# Nanobody Recognition of a Heparinase II/III-like Domain

The target is the heparinase II/III-like C-terminal domain-containing protein from Caulobacteraceae, and the binder is a nanobody. Both chains are numbered sequentially from their first residue.

Target sequence: MAIRFHLAPNVRATIARDQRSVLIQGPTTPAWWLRNDAAEVAIEHSVHYEDGLPRQTSQVVLRARAPAGAGARIRWKLAQVPPQA

Starting nanobody, the first template: QVQLVESGGGLVQAGGSLRLSCAASGRTSSINAMGWFRQAPGKEREFVAAIEWSDGDTYYADSVKGRFTISRDNAKNTVYLQMNSLKPEDTAVYYCAALVLSRRGLEFHISFYWGQGTQVTVSS

The structures here are computed models, and every effect on binding is a prediction drawn from them, not a measurement.

## The start of CDR3 and the target's proline loop

If A97F is made, binding to the target is predicted to be better. Binder Ala97, early in CDR3, has no steady contact with the target. Phe97 rests against target Pro30, in a surface loop. A broad aromatic side chain probably covers this proline in a way that a methyl group cannot. The mutant becomes the template.

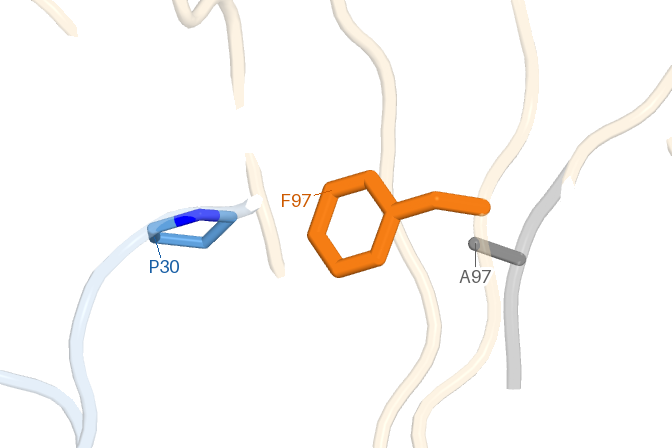
Close-up of A97F beside target Pro30, with the old side chain in gray, the new one in orange and the target in blue. The close-ups each come from a single predicted structure, whose polar contacts are dashed; a bond that most other predictions lack is treated as absent in the text.

It is the combination of Y59W in CDR2 with F97M and S111L in CDR3 whose consequences for binding are reported here: predicted binding worsens. Tyr59 leaves target Gln80, and Trp59 meets Pro82 instead. Met97 still reaches Pro30, and Leu111 gains a contact with Ala8. Elsewhere, binder Phe47 loses Pro30, while Glu52 loses both target Trp32 and a hydrogen bond to the backbone of Gln80. These losses may outweigh the gains, but the three mutations cannot be separated. The template keeps Tyr59, Phe97 and Ser111.

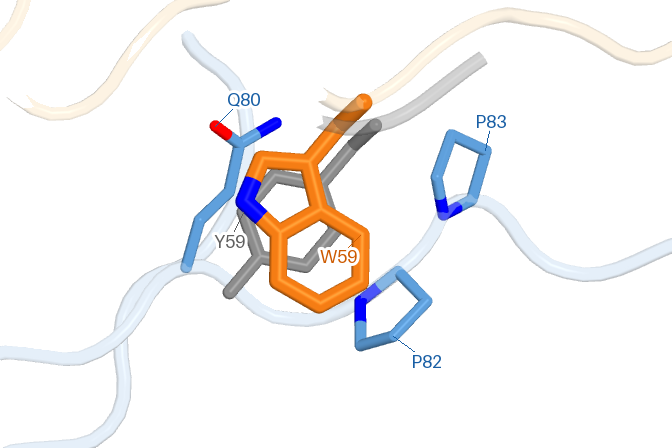
Close-up of Y59W, with target Gln80, Pro82 and Pro83.

## The hydrophobic face of CDR3

Swapped into the template, the L101F, L106M and F112W changes are together predicted to impair binding to the target severely. In the template, Leu101 sits against target Phe5, Trp76 and Leu78. Leu106 touches Met1 and Ile3 and pairs with Arg4 through its backbone, and Phe112 covers Val11, Gly26, Thr29 and Trp32. The mutant has no reliably modelled placement on the target, so its contacts cannot explain the result. None of the three mutations is carried forward.

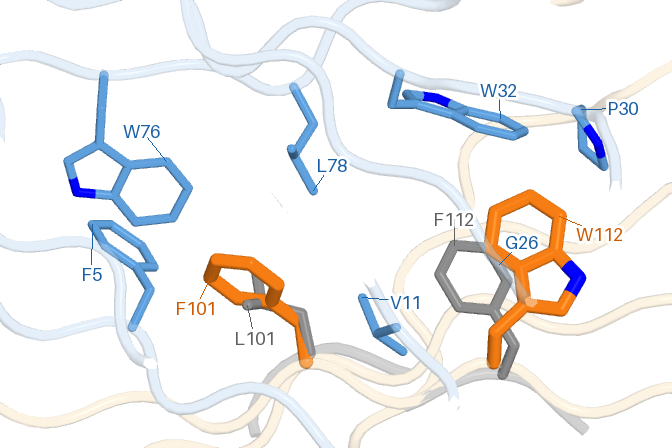
Close-up of L101F and F112W, with target Phe5, Val11, Gly26, Pro30, Trp32, Trp76 and Leu78.

If F108I, S111M and F112I are made together, binding to the target is likely to be much poorer. Ile108 keeps its backbone hydrogen bonds with target Arg4 and His6 and still touches Phe5 and Trp76, but loses Ile3. Ile112 retains only Thr29 of Phe112's four contacts. Met111 reaches His48. The smaller, non-aromatic isoleucines probably cover less of the target surface, though the share of each mutation is unknown. The template is unchanged.

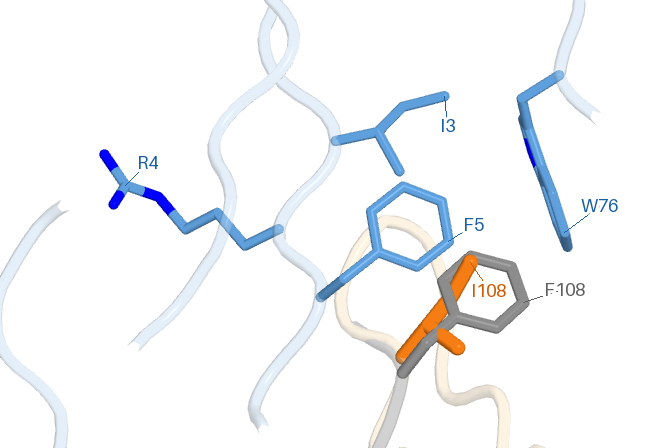
Close-up of F108I, with target Ile3, Arg4, Phe5 and Trp76.

It is the pair L101Y and S111E whose consequences for binding are reported here: predicted binding worsens greatly. Tyr101 holds target Trp76 but gives up Phe5 and Leu78, while Glu111 makes only a marginal approach to His48. Binder Glu52 forms a salt bridge with Lys77, yet loses Trp32. Tyrosine's polar hydroxyl may suit this greasy patch less well than leucine does, but the pair leaves the cause open. Leu101 and Ser111 stay in the template.

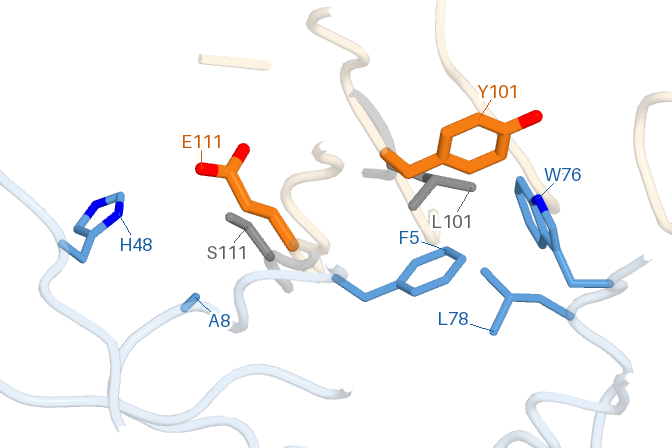
Close-up of L101Y and S111E, with target Phe5, Ala8, His48, Trp76 and Leu78.

## CDR1 against target Trp32

Swapped into the template, the A33L change is predicted to impair binding to the target severely. Both the old Ala33 and the new Leu33, in CDR1, touch target Trp32. Around them, however, binder Phe47 loses Pro30, and Glu52 loses Trp32 and its hydrogen bond to the backbone of Gln80. Since this mutation is made alone, the result belongs to it, and the larger side chain probably crowds a tight spot. Ala33 is retained.

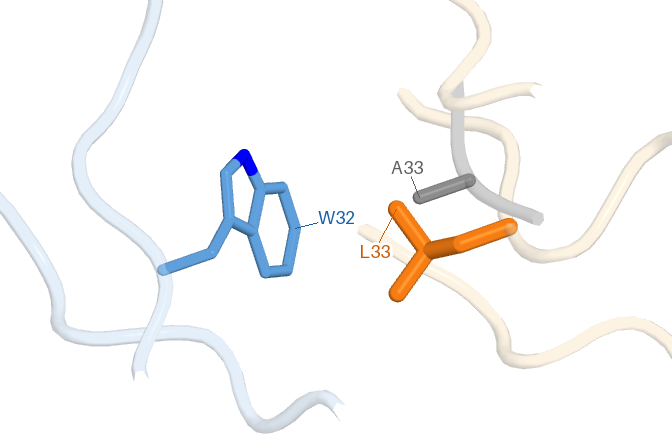
Close-up of A33L beside target Trp32.

## Polar and charged positions in CDR3 and CDR2

If E107Y and F112Q are made together, binding to the target is likely to be much poorer. In the template, Glu107 contacts target Arg4 and His6 and hydrogen-bonds to His6, while Phe112 lies in its mostly nonpolar surroundings. No dependable placement emerges for the mutant. Glutamine's polarity may be a poor match for the setting of Phe112, but the model cannot confirm this. Neither mutation is kept.

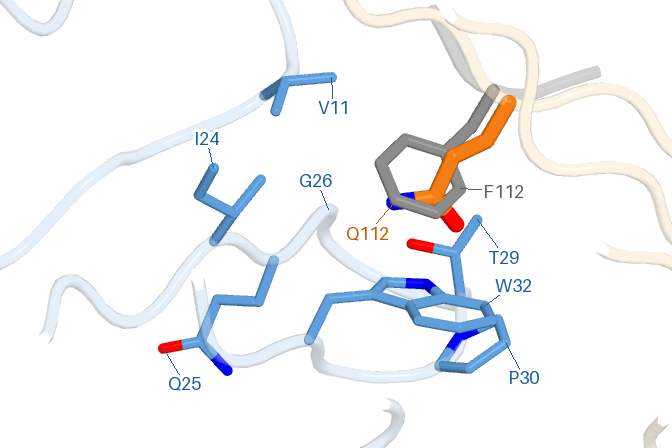
Close-up of F112Q, with target Val11, Ile24, Gln25, Gly26, Thr29, Pro30 and Trp32.

It is the set F97I, S111W and F112D, all in CDR3, whose consequences for binding are reported here: predicted binding worsens greatly. The template's Phe97 covers target Pro30, Ser111 only grazes Ala8, and Phe112 fills its larger contact area. The mutant's placement is again uncertain. A charged aspartate is probably unwelcome where the template has an aromatic ring, although the other two mutations may contribute. The template stands.

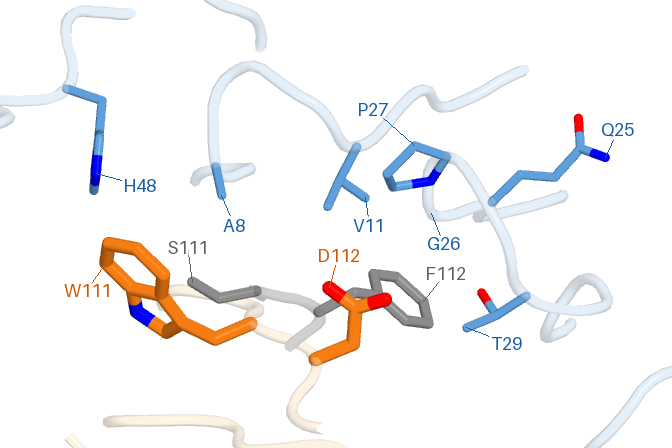
Close-up of S111W and F112D, with target Ala8, Val11, Gln25, Gly26, Pro27, Thr29 and His48.

Swapped into the template, the E52K, F97Y and L101S changes are together predicted to impair binding to the target severely. Glu52, in CDR2, touches target Trp32 and hydrogen-bonds to the backbone of Gln80; Phe97 and Leu101 make the contacts already described. The mutant cannot be placed with confidence. Lys52 would bring positive charge toward target Lys77, a likely repulsion, but its effect is not isolated. All three original residues remain.

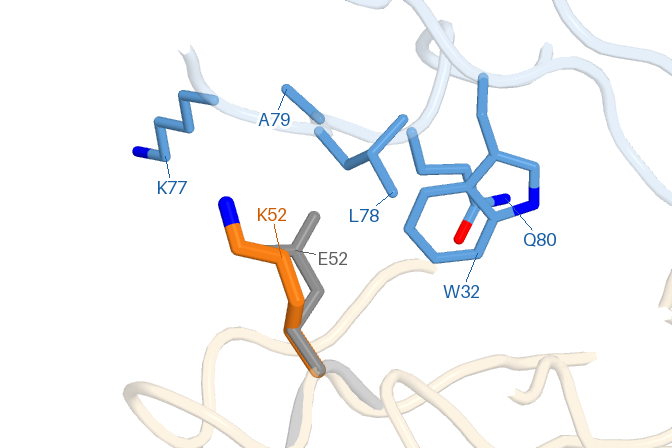
Close-up of E52K, with the mutant laid onto the template's pose, and target Trp32, Lys77, Leu78, Ala79 and Gln80.

## CDR1 and the acidic position of CDR3

If N32Y and E107D are made together, binding to the target is predicted to be better. Binder Asn32, in CDR1, has only slight contact with target Trp32 and Leu78. Tyr32 rests on Leu78 and hydrogen-bonds to its backbone. Asp107 keeps the hydrogen bond to His6 but loses contact with Arg4. Binder Glu52 and Asp57 both gain salt bridges with Lys77, while Glu52 gives up Trp32 and Gln80. The new tyrosine contacts probably help, though the credit cannot be divided. Both mutations enter the template.

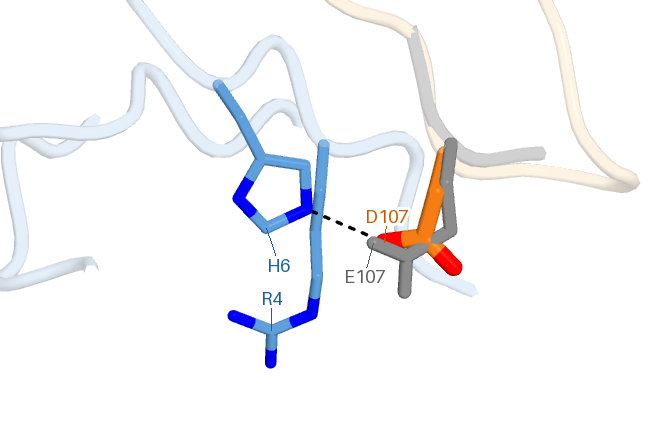
Close-up of E107D, with target Arg4 and His6.

It is the set Y32N, L101H and L106V whose consequences for binding are reported here: predicted binding worsens greatly. Asn32 still touches target Leu78 but lacks the hydrogen bond to its backbone. His101 keeps Trp76 and loses Phe5 and Leu78, and Val106 has no steady contact. New contacts from binder Leu99, Asp107 and Trp114 do not compensate. The combined loss of nonpolar contact is a plausible reason. The template keeps Tyr32, Leu101 and Leu106.

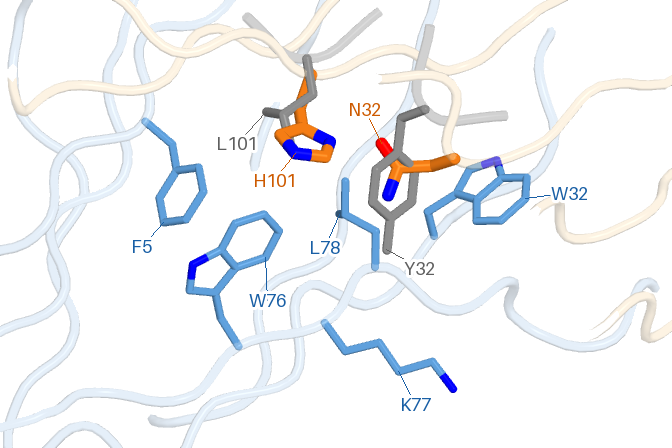
Close-up of Y32N and L101H, with target Phe5, Trp32, Trp76, Lys77 and Leu78.

## CDR2 and the outer part of CDR3

Swapped into the template, the Y59W and L106F changes are together predicted to impair binding to the target. Tyr59 now touches target Trp32, Ala79, Gln80 and Val81, of which Trp59 keeps only the first two named as Trp32 and Gln80. Phe106 exchanges Met1 for Ile3 and retains the backbone hydrogen bond with Arg4. Binder Phe37 even gains Thr29 and Pro30, so the contacts do not fully account for the decline. Tyr59 and Leu106 stay.

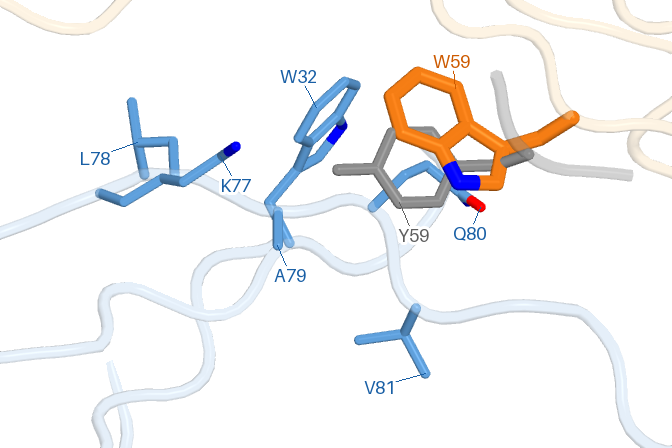
Close-up of Y59W, with target Trp32, Lys77, Leu78, Ala79, Gln80 and Val81.

If L106V and D107Y are made together, binding to the target is likely to be much poorer. Val106 preserves the backbone hydrogen bond with target Arg4 but loses Met1. Tyr107 touches Arg4 and His6 without the hydrogen bond that Asp107 makes to His6. Losing that bond may matter, but this pair cannot show how much. The template is unchanged.

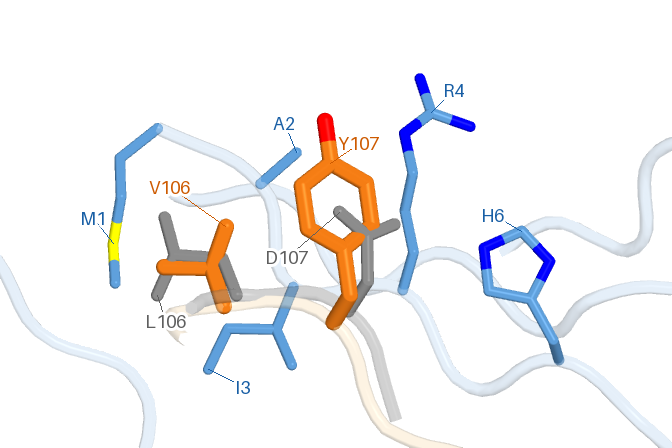
Close-up of L106V and D107Y, with target Met1, Ala2, Ile3, Arg4 and His6.

It is D107Y alone whose consequences for binding are reported here: predicted binding worsens. Tyr107 touches target Arg4 but loses both its contact with His6 and the hydrogen bond to it. Leu106 gains Ile3, without rescuing the mutant. Here the decline belongs to the one mutation, and the missing hydrogen bond is a likely reason. Asp107 remains.

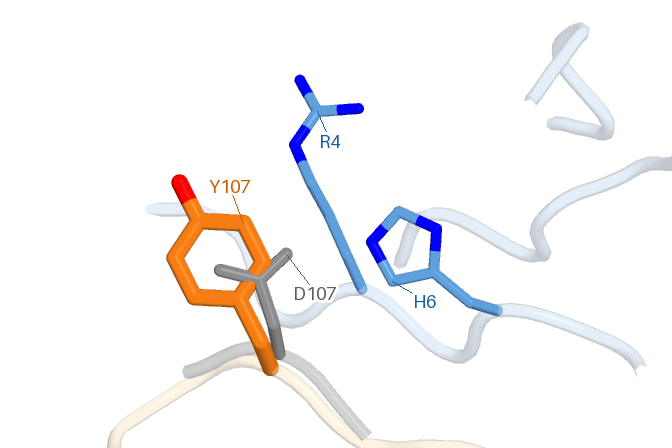
Close-up of D107Y, with target Arg4 and His6.

Swapped into the template, the L101F and S111T changes are together predicted to impair binding to the target severely. Phe101 touches the same target residues as Leu101, namely Phe5, Trp76 and Leu78, and Thr111 gains Ala8. Yet binder Glu52 and Asp57 lose their salt bridges with Lys77, and Phe37 loses Thr28. The lost charge pairing may contribute, but the local contacts alone do not explain so large an effect. Leu101 and Ser111 are kept.

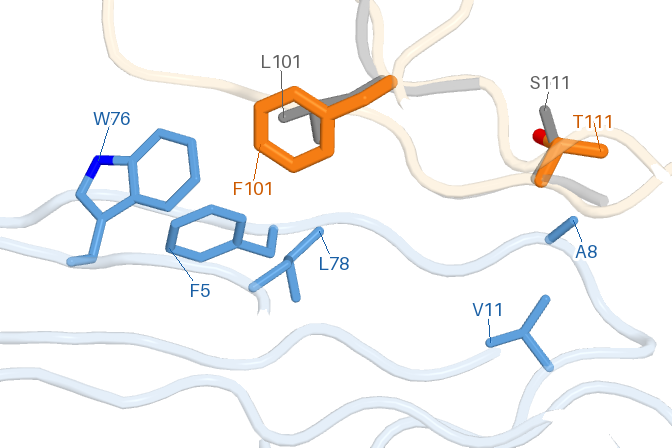
Close-up of L101F and S111T, with target Phe5, Ala8, Val11, Trp76 and Leu78.

## CDR2 and target Lys77

If D57N is made, binding to the target is likely to be comparable. Asp57, in CDR2, forms a salt bridge with target Lys77; neutral Asn57 has only a faint contact with it. Binder Glu52 keeps its own salt bridge to this lysine, which may be why the loss is tolerated. Phe112 also gains Ile24. With no predicted advantage, the mutation is not carried forward.

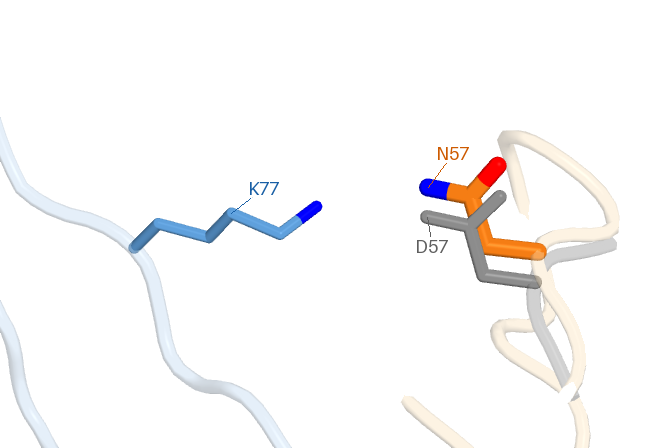
Close-up of D57N beside target Lys77.

## CDR2 and the CDR3 residues near the target's histidines

It is the set A50G, L106V and H109L whose consequences for binding are reported here: predicted binding improves. Gly50, in CDR2, loses Ala50's contact with target Trp32, and Val106 loses both Met1 and the backbone hydrogen bond with Arg4. Leu109, in CDR3, keeps His6 and adds Leu7 and His48. Binder Asp107, Ile110 and Phe112 gain Arg4, Leu78 and Ile24 respectively, while Asp57 loses its salt bridge. Leu109's wider nonpolar contact may offset the losses, but no mutation is tested alone. All three enter the template.

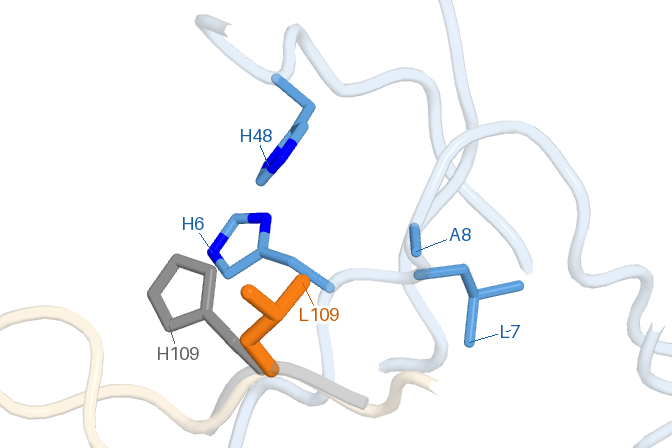
Close-up of H109L, with target His6, Leu7, Ala8 and His48.

This last mutant is the overall best, and is predicted to bind far better than the starting nanobody. It carries N32Y, A50G, A97F, L106V, E107D and H109L.

Final nanobody: QVQLVESGGGLVQAGGSLRLSCAASGRTSSIYAMGWFRQAPGKEREFVAGIEWSDGDTYYADSVKGRFTISRDNAKNTVYLQMNSLKPEDTAVYYCFALVLSRRGVDFLISFYWGQGTQVTVSS

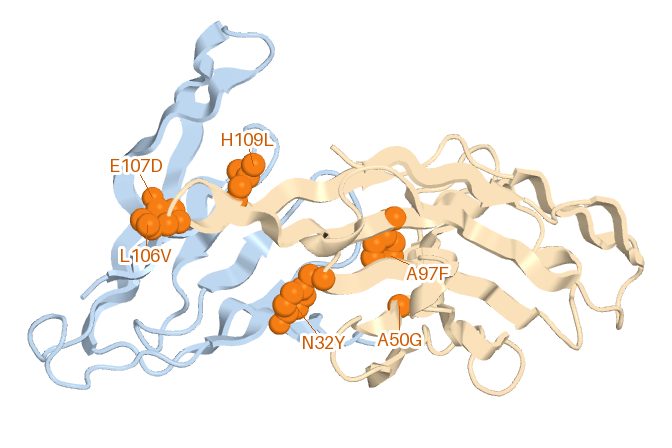
The whole final complex, with the target in pale blue, the binder in pale orange and the side chains that differ from the start as orange spheres.

## What this target wants from a binder

The predictions favor a nonpolar CDR3 surface. Binder Leu101, Phe108 and Ile110 gather around target Phe5 and Trp76, while Phe112 covers Val11, Ile24, Gly26, Pro27 and Trp32. Every replacement tried at 101, 108 or 112 accompanies a large predicted loss, but always alongside other mutations, so keeping these residues is prudent rather than proven. Phe97 has firmer support: alone, it improves on alanine by covering Pro30.

Position 107 favors an acid that hydrogen-bonds to target His6; tyrosine is predicted to be poorer there even as a single change. Position 33 favors small alanine, since leucine alone is strongly disfavored. Tyr32 and Leu109 look useful, and tryptophan at 59 looks unhelpful, but these readings rest on combined mutations.

Near target Lys77, negative charge is sensible, though Asp57 itself appears dispensable. Position 106 remains unsettled, because valine occurs in both better and poorer mutants. Position 111 offers no clear lesson beyond leaving serine in place. The main things to avoid are bulk at 33, loss of the acid at 107 and, more tentatively, polar or charged side chains at 101 and 112.